# An antibody Fv against a Paramecium HSF-type DNA-binding domain

The binder covered two neighboring patches on an HSF-type DNA-binding domain-containing protein from Paramecium. One was the face of a helix near the N-terminus, with the loop leading into it. The other was the end of a later helix and the loop leaving it.

Target sequence: MENGHSIPVFLTKLYTIVQGNQEQEILRFDESGRILVLADQERLQQYLLPEYFGHKNLPSFLRQLNMYGFKKRHNNGLLEFKHKYFRRDGKIIFESNQEKK

Starting Fv: VH: EVQLVESGGGLVQPGGSLRLSCAASGFSVSEGFMHWVRQSPGKGLEWVARISVEADNTRYADSVKGRFTISADTSKNTAYLQMNSLRAEDTAIYYCSRGKDTDNDTLDYWGQGTLVTVSS VL: DIQMTQSPILLSASVGDRVTITCRASQDIRYMLAWYQQRTNGSPRLLIYSATNLESGVPSRFSGSRSGTDFTLTISSLQPEDIADYYCQQDLKVPYTFGAGTKVEIK

A model of the two together, with the target as the first chain:
Amino acid sequence: MENGHSIPVFLTKLYTIVQGNQEQEILRFDESGRILVLADQERLQQYLLPEYFGHKNLPSFLRQLNMYGFKKRHNNGLLEFKHKYFRRDGKIIFESNQEKK
Amino acid sequence: EVQLVESGGGLVQPGGSLRLSCAASGFSVSEGFMHWVRQSPGKGLEWVARISVEADNTRYADSVKGRFTISADTSKNTAYLQMNSLRAEDTAIYYCSRGKDTDNDTLDYWGQGTLVTVSS
Amino acid sequence: DIQMTQSPILLSASVGDRVTITCRASQDIRYMLAWYQQRTNGSPRLLIYSATNLESGVPSRFSGSRSGTDFTLTISSLQPEDIADYYCQQDLKVPYTFGAGTKVEIK
């Protein structure tokens, strides 16, 4: 249907993780569907980063979240991340590879 | 310039073993994923295995799991596929390939392939 | 496993024709779809990555598009050198499955 824009691979993989049933104990949307909850940093680094991103470097993953405009906070002892357009019920609309957010 | 050169193919009897090599130049096998893909007249293209050296992560197609082992030697910039308990259905041209970058497993460079024939 | 159903199996067209090849994924793969060209006696060559992005060095007559789980490779004006087999592959989830291929020939 559409040509032109591609969704960044990082965000596509991030959606795949949070929409999968098996990984919600590690990385998930909260009940609102608007906040990304990092529930288990150790398992993210040991299992999800290797599987989806080919590395074990948690700081690099967090840097990519920041580069795409996710805002970090602590809530109830967990790291949480919010982005205007990254939501369970929304569409991801990001610019081409030439623009970074 | 990026190049991938496979070697080690040949004729082997069922139950036998072979080790394929993939010599890489123009990039480091320690970054991102390296892959093996095979092609046969009956099955077309079939992804076989991948490795990330940095992540210590390997994955295999179900058809080869337990029989094949993917590995890499970063000092030689070479990936390997150790194939044990070979079967007739493993007969194929074996290609090595690399993922386009660490975020993208699209296969942007392919070697010339090496033929493995498993026949009694 | 994600199945990739590719059609047609064989496509005959004239030089200058617009050619389309389709690939359907059995489940949502977002834009994680690649197209490859393989000429006789050659290795696969990447044409399109992430469903719509043209790989460097690939002629601009090639393009890719997505509608849900349906993906299309288009050659806007078929050339004699485009005689080849064409394959789609999903690269979202291991195992990274391929379509069965489309042979394109000049009639």
């Amino acid at each position: 249907m559409e040509n032109g824009h591609s969704i960044p691979v990082f965000l596509t993989k991030l959606y795949t993780i949070v929409q999968g049933n098996q990984e919600q104990e590690i990385l998930r949307f909260d009940e609102s569907g608007r906040i990304l909850v990092l529930a288990d940093q150790e398992r993210l680094q040991q299992y999800l980063l290797p599987e989806y991103f080919g590395h074990k470097n948690l700081p690099s993953f967090l840097r990519q979240l920041n580069m795409y405009g996710f805002k970090k906070r602590h809530n109830n002892g967990l790291l949480e991340f919010k982005h205007k357009y990254f939501r369970r019920d929304g569409k991801i609309i990001f610019e081409s590879n030439q623009e970074k957010k | 310039e990026v190049q991938l050169v496979e070697s080690g193919g040949g004729l082997v009897q069922p139950g036998g073993s072979l080790r394929l090599s993939c010599a890489a130049s123009g990039f480091s096998v320690s970054e991102g994923f390296m892959h093996w893909v095979r092609q046969s007249p009956g099955k077309g293209l079939e992804w076989v295995a991948r490795i990330s050296v940095e992540a210590d992560n390997t994955r295999y197609a179900d058809s080869v799991k337990g029989r094949f082992t993917i590995s890499a030697d970063t000092s030689k910039n070479t990936a390997y596929l150790q194939m044990n308990s070979l079967r007739a259905e493993d007969t194929a041209i074996y290609y090595c390939s690399r993922g386009k970058d660490t975020d993208n497993d699209t296969l942007d460079y392919w070697g010339q392939g090496t033929l493995v024939t498993v026949s009694s | 496993d994600i199945q990739m159903t590719q059609s047609p199996i064989l496509l005959s067209a004239s030089v200058g024709d617009r050619v389309t090849i389709t690939c359907r994924a059995s489940q949502d793969i977002r834009y994680m779809l690649a197209w490859y060209q393989q000429r006789t006696n050659g290795s696969p060559r990447l044409l399109i990555y992430s469903a719509t992005n043209l790989e460097s060095g690939v002629p601009s007559r090639f393009s890719g598009s997505r509608s849900g789980t349906d993906f299309t490779l288009t050659i806007s004006s078929l050339q004699p050198e485009d005689i080849a087999d064409y394959y789609c592959q999903q690269d979202l989830k291991v195992p990274y499955t391929f379509g069965a291929g489309t042979k394109v020939e000049i009639k």

Nothing was tested at the bench, so all structures and effects on binding are model predictions. Residues are numbered sequentially along each chain, not by an antibody scheme. Each mutant was built on and compared with the reference, the best design up to that point.

## The target's N-terminal loop

The first mutant had aspartate in place of light-chain Asn53, which hydrogen-bonded to and lay against target Ser6. It was inferior by the score. No reliable pose emerged, but the neutral amide may suit this loop better than a carboxylate, which cannot donate a hydrogen bond.

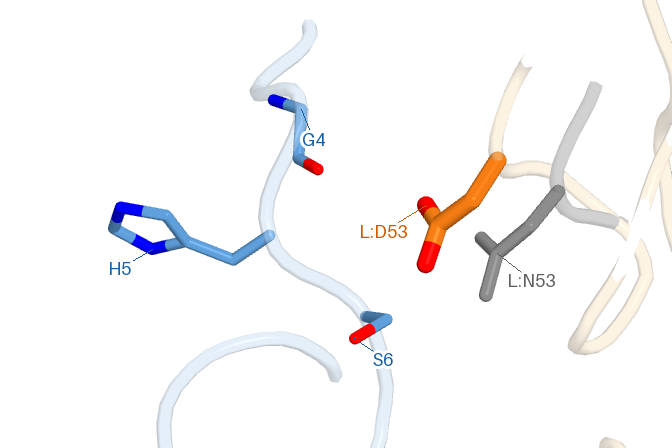
Aspartate in place of light-chain Asn53 near target His5 and Ser6, with the old side chain gray, the new one orange and target residues blue. Here and below, any dashes link polar atoms that lie close in one sampled model; the text goes by what most predictions agree on, which may be fewer bonds.

## Heavy-chain CDR-H2 and target Pro50 to His55

One mutant combined aspartate in place of heavy-chain Glu54, leucine in place of Ala55 and serine in place of Asn57. Glu54 had touched target His55, Asn57 had touched Pro50, and Ala55 had nestled against Pro50, Gly54 and His55. The calculation disfavored the combination. Its pose was uncertain; leucine may have crowded the alanine's niche, though no edit was isolated.

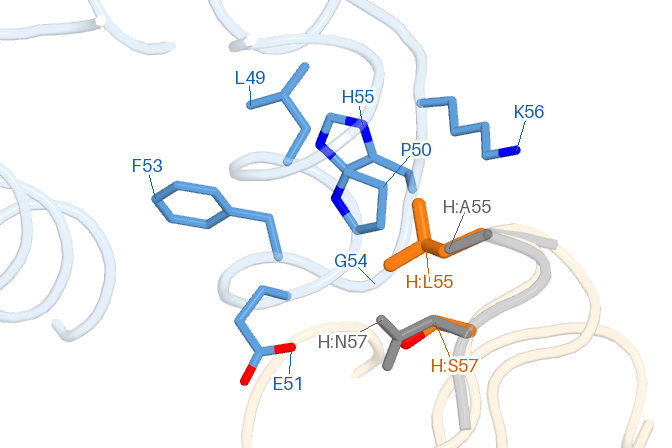
Leucine in place of heavy-chain Ala55 and serine in place of Asn57, overlaid on the reference pose near target Pro50, Gly54 and His55.

Leucine in place of heavy-chain Ala55 was then joined by lysine in place of heavy-chain Arg59 and alanine in place of light-chain Ser50. Arg59 had formed a salt bridge with target Glu51, while Ser50 only grazed Val9. These edits were predicted to destabilize the complex. No dependable pose was found, and either leucine's bulk or lysine's shorter reach could have contributed.

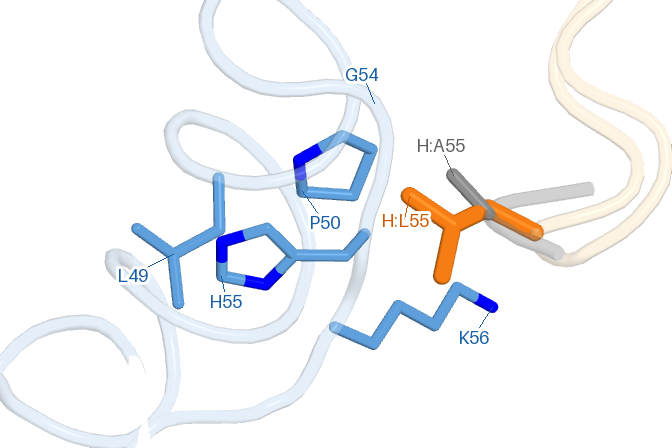
Leucine in place of heavy-chain Ala55, overlaid on the reference pose beside target Pro50, Gly54 and His55.

Another mutant put tyrosine in place of heavy-chain Glu54 and histidine in place of Asn57, the neighbors of target His55 and Pro50 respectively. By the score, it was inferior. The model could not place it confidently, so poor accommodation of the rings is only a guess.

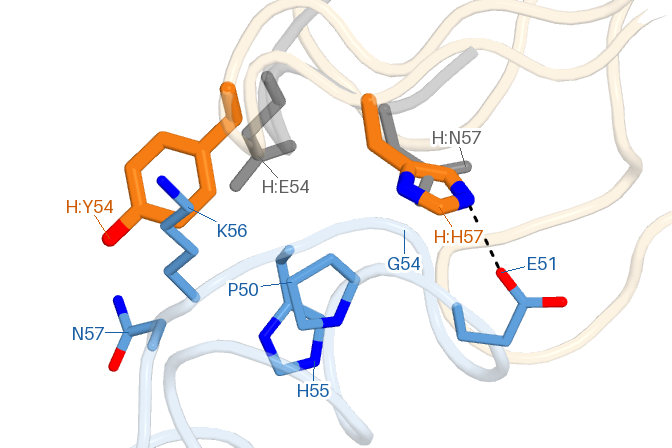
Tyrosine in place of heavy-chain Glu54 and histidine in place of Asn57, near target Pro50 and His55.

Histidine in place of heavy-chain Arg59 changed only that salt-bridge partner of target Glu51. This mutant was disfavored by the calculation and had no trustworthy pose. Shorter and mostly uncharged, histidine probably could not maintain the ion pair.

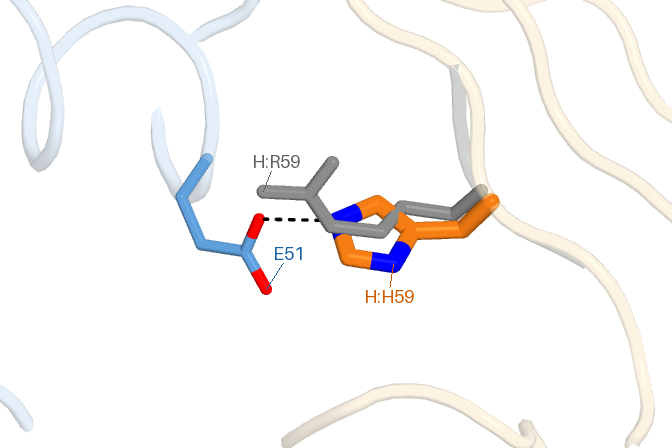
Histidine in place of heavy-chain Arg59, beside target Glu51.

## The first target helix, CDR-L1 and CDR-H3

Tyrosine in place of light-chain Arg30 replaced a residue that lay against target Thr12 and Tyr15 and hydrogen-bonded to Gln19. The edit was predicted to stabilize the complex, and this mutant became the reference. The ring rested on Tyr15 and Thr16, suggesting that this uncharged stretch of helix suited a broad aromatic surface better than a flexible cation.

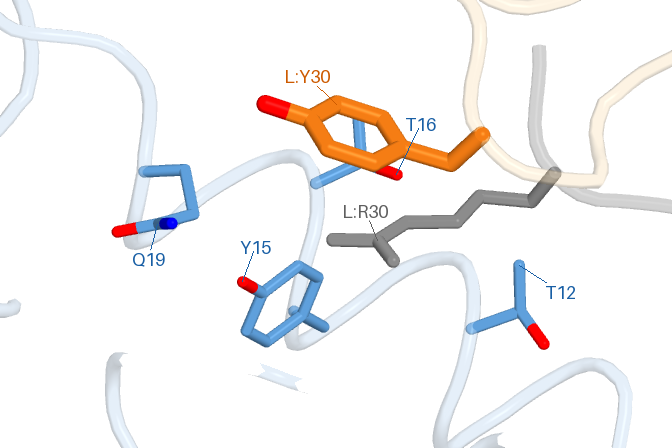
Tyrosine in place of light-chain Arg30, with target Thr12, Tyr15, Thr16 and Gln19.

Glutamate in place of heavy-chain Asp101 lengthened a side chain with no persistent target contact. The score was essentially unchanged, and the reference stayed. Glutamate made no lasting contact either. Nearby, heavy-chain Asp103 traded hydrogen bonds with target Lys13 and Gln64 for a salt bridge to Lys13, while Asn104 left Val9 and hydrogen-bonded to the Phe53 backbone. These shifts apparently balanced out.

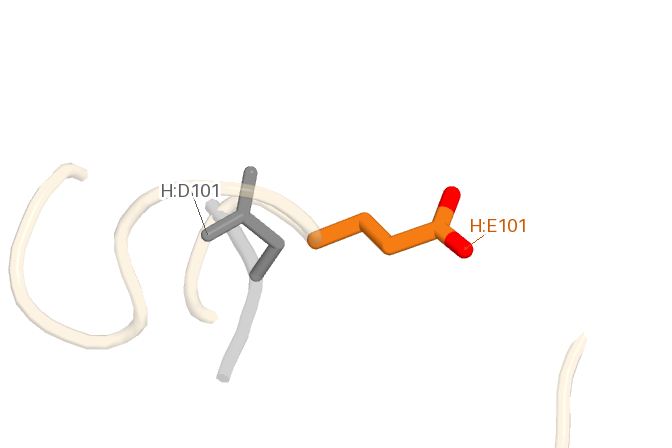
Glutamate in place of heavy-chain Asp101, with no target residue close enough to draw.

## Contacts across both patches

One mutant carried leucine in place of heavy-chain Asn57, isoleucine in place of heavy-chain Asp105 and arginine in place of light-chain Tyr30. In the reference, Asn57 touched target Pro50 and hydrogen-bonded to Glu51, Asp105 formed a salt bridge with Lys13, and Tyr30 covered Tyr15 and Thr16. The calculation strongly disfavored it, and no convincing pose resulted. Giving up the ring probably hurt, given the earlier comparison, but the edits could not be separated.

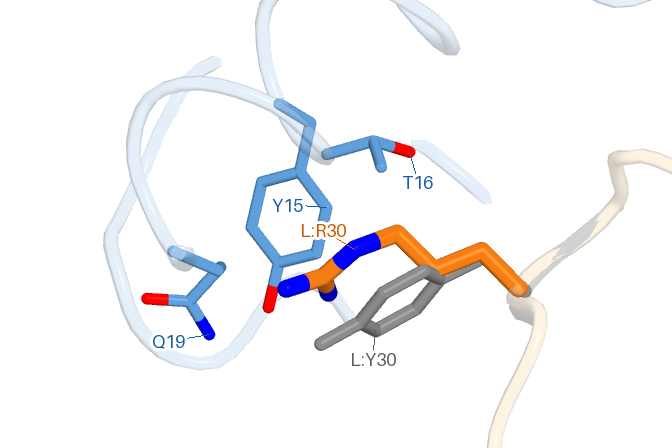
Arginine in place of light-chain Tyr30, overlaid on the reference pose near target Tyr15, Thr16 and Gln19.

Leucine in place of heavy-chain Asn57 also appeared with isoleucine in place of heavy-chain Asn104, which touched target Val9, and alanine in place of light-chain Glu55, which had no steady contact. This set was predicted to destabilize the complex greatly. The pose was unresolved. Leucine could not supply Asn57's hydrogen bond to target Glu51, a possible but unproven cause.

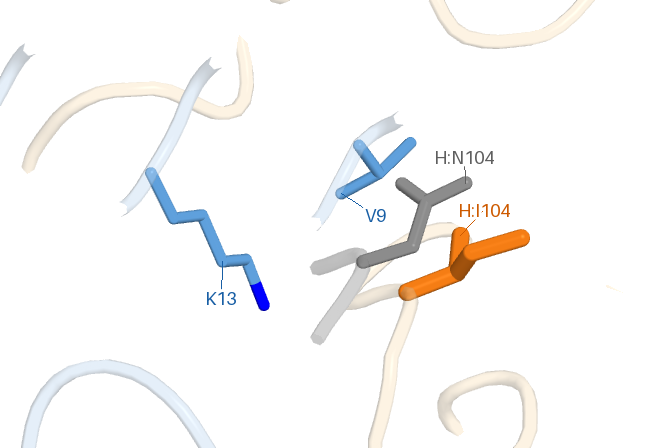
Isoleucine in place of heavy-chain Asn104, near target Val9 and Lys13.

Phenylalanine in place of heavy-chain Thr102 was paired with leucine in place of light-chain Tyr30. The threonine had only brushed target Lys13, Tyr52 and Phe53, whereas the tyrosine lay on Tyr15 and Thr16. The pair was inferior by the score. Phenylalanine reached target His55, leucine met Thr12 and Tyr15, and heavy-chain Asp103 lost its hydrogen bond to Gln64. Leucine may have covered the helix less well, though either edit could be responsible.

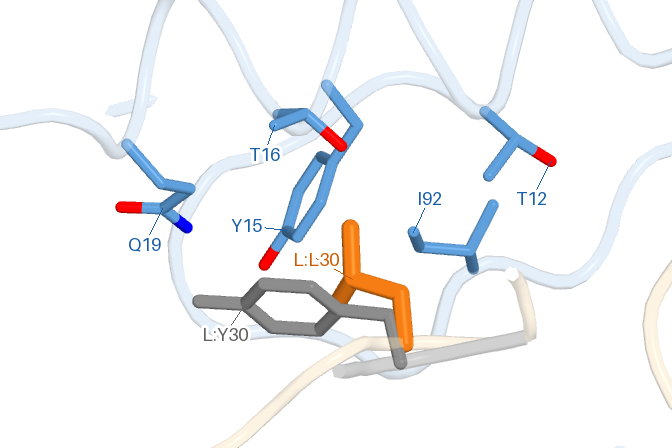
Leucine in place of light-chain Tyr30, with target Thr12, Tyr15, Thr16 and Gln19.

## Target Glu51 and Gly54

The next mutant had serine in place of heavy-chain Gly32 and serine in place of heavy-chain Arg50. The glycine had skimmed target Gly54, while the arginine held Glu51 through a salt bridge and a hydrogen bond to its backbone. The score rated this mutant far inferior, and its placement was uncertain. Losing the arginine's grip is the likelier explanation, although replacing glycine can also strain a loop.

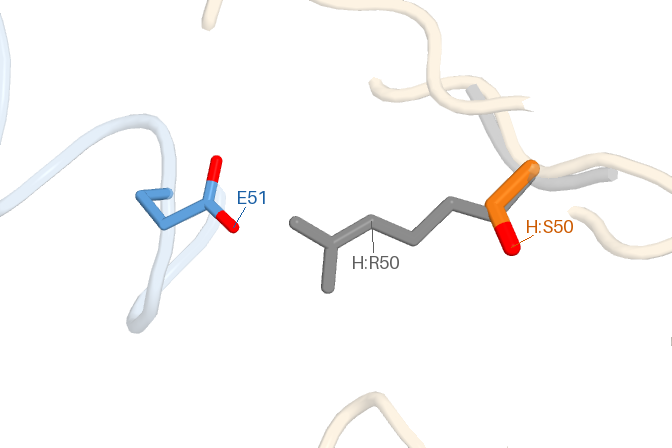
Serine in place of heavy-chain Arg50, overlaid on the reference pose beside target Glu51.

## The helix face and its margins

Arginine in place of heavy-chain Lys100 came with isoleucine in place of heavy-chain Asp105 and valine in place of light-chain Leu92. Lys100 had no stable contact, Asp105 paired with target Lys13, and Leu92 touched Thr16. The calculation favored this mutant, making it the reference.

Isoleucine settled against target Val9 and Lys13, valine kept the Thr16 contact, and arginine stayed off the interface. Heavy-chain Phe33 also gained target Phe53, while Asn104 lost Val9. Nonpolar packing may have outweighed an exposed salt bridge, but credit belonged to the set. Isoleucine's presence in an earlier, strongly disfavored mutant had evidently said little about its own effect.

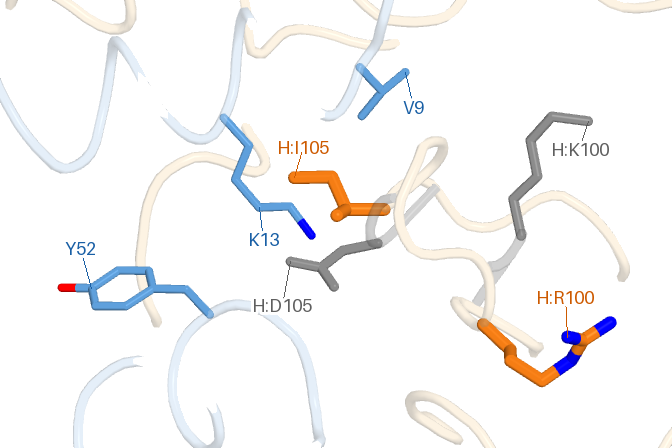
Isoleucine in place of heavy-chain Asp105 and arginine in place of Lys100, with target Val9, Lys13 and Tyr52.

Phenylalanine in place of light-chain Tyr31 removed the hydroxyl from a ring touching target Ile7 and Thr12. Predicted stability was about the same, so the reference was retained. The ring kept those contacts and added Glu2, whose backbone also hydrogen-bonded to that of light-chain Arg66. The hydroxyl appeared dispensable.

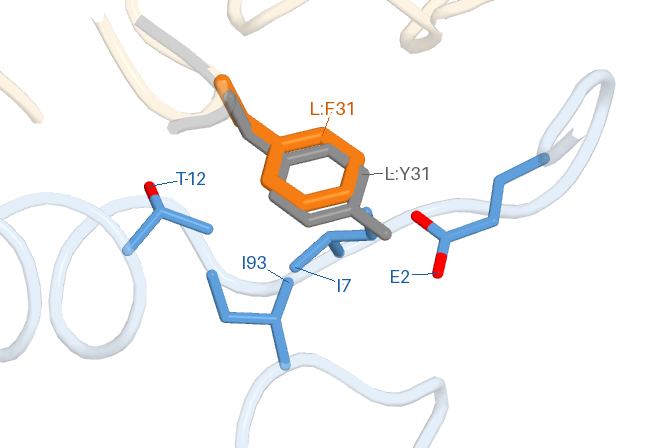
Phenylalanine in place of light-chain Tyr31, near target Glu2, Ile7 and Thr12.

Arginine in place of light-chain Tyr30 was then made alone, at a point when the tyrosine spanned target Tyr15, Thr16 and Gln19. A large destabilization of the complex was predicted. Arginine touched only Tyr15, supporting the inference that the ring's broad coverage mattered.

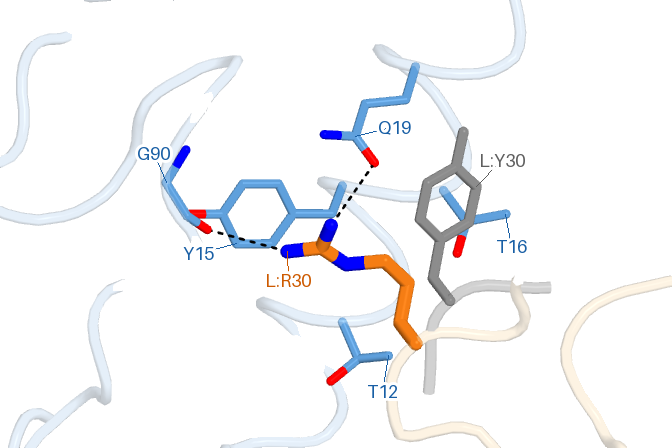
Arginine in place of light-chain Tyr30, with target Tyr15, Thr16 and Gln19.

Alanine in place of heavy-chain Asp108 accompanied serine in place of light-chain Thr52. The aspartate had no consistent target contact, and the threonine just reached Glu2. This mutant was superior by the score and became the reference. Alanine remained away from the target, serine grazed His5, and light-chain Tyr31 shifted from Ile7 to Phe94. These contacts did not readily explain the gain.

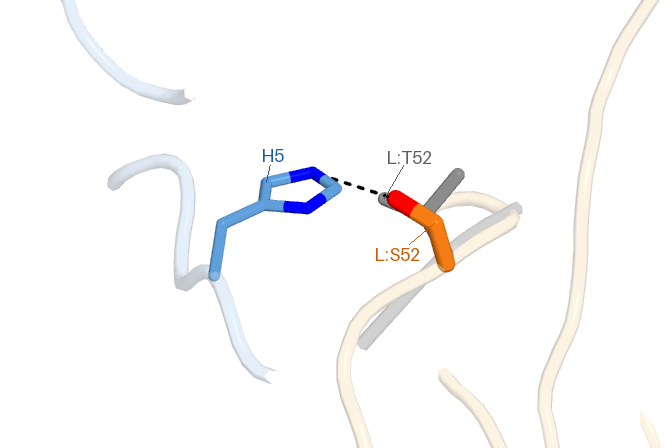
Serine in place of light-chain Thr52, near target His5.

## The resulting interface

That mutant was the best overall, far superior to the start by the score, with a moderately confident predicted interface. It carried heavy-chain Arg100, Ile105 and Ala108 and light-chain Tyr30, Ser52 and Val92.

Final Fv: VH: EVQLVESGGGLVQPGGSLRLSCAASGFSVSEGFMHWVRQSPGKGLEWVARISVEADNTRYADSVKGRFTISADTSKNTAYLQMNSLRAEDTAIYYCSRGRDTDNITLAYWGQGTLVTVSS VL: DIQMTQSPILLSASVGDRVTITCRASQDIYYMLAWYQQRTNGSPRLLIYSASNLESGVPSRFSGSRSGTDFTLTISSLQPEDIADYYCQQDVKVPYTFGAGTKVEIK

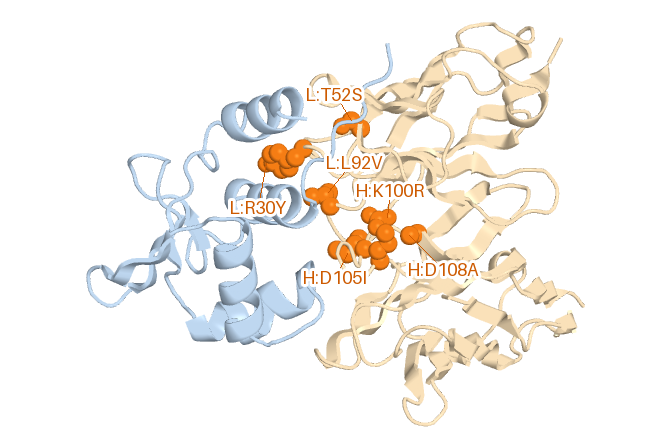
The final complex, with the target pale blue, the binder pale orange and side chains that differ from the start as orange spheres.

## What the target wanted

On the first helix, the predictions favored largely nonpolar coverage. The clearest preference was tyrosine over arginine at light-chain position 30, where the ring lay across target Tyr15, Thr16 and Gln19 and ended up hydrogen-bonded to the Gln19 backbone. Light-chain Met32, Tyr49 and Val92 covered more of that face, and position 31 accepted tyrosine or phenylalanine. Heavy-chain Ile105 was favored only within a set, and its packing was not among the final model's main contacts.

At the other patch, the predictions favored keeping heavy-chain Arg50 and Arg59 on target Glu51, with small Ala55 and polar Asn57 beside Pro50. Heavy-chain Phe33 and Ser52, never varied, added packing and a backbone hydrogen bond at target Gly54.

The calculations argued against a carboxylate in place of light-chain Asn53, against giving up the Tyr30 ring, and against shortening the arginines facing Glu51. Every mutant that altered CDR-H2 was disfavored, though most carried several edits, so the evidence supported preserving that region as a whole more firmly than any one residue.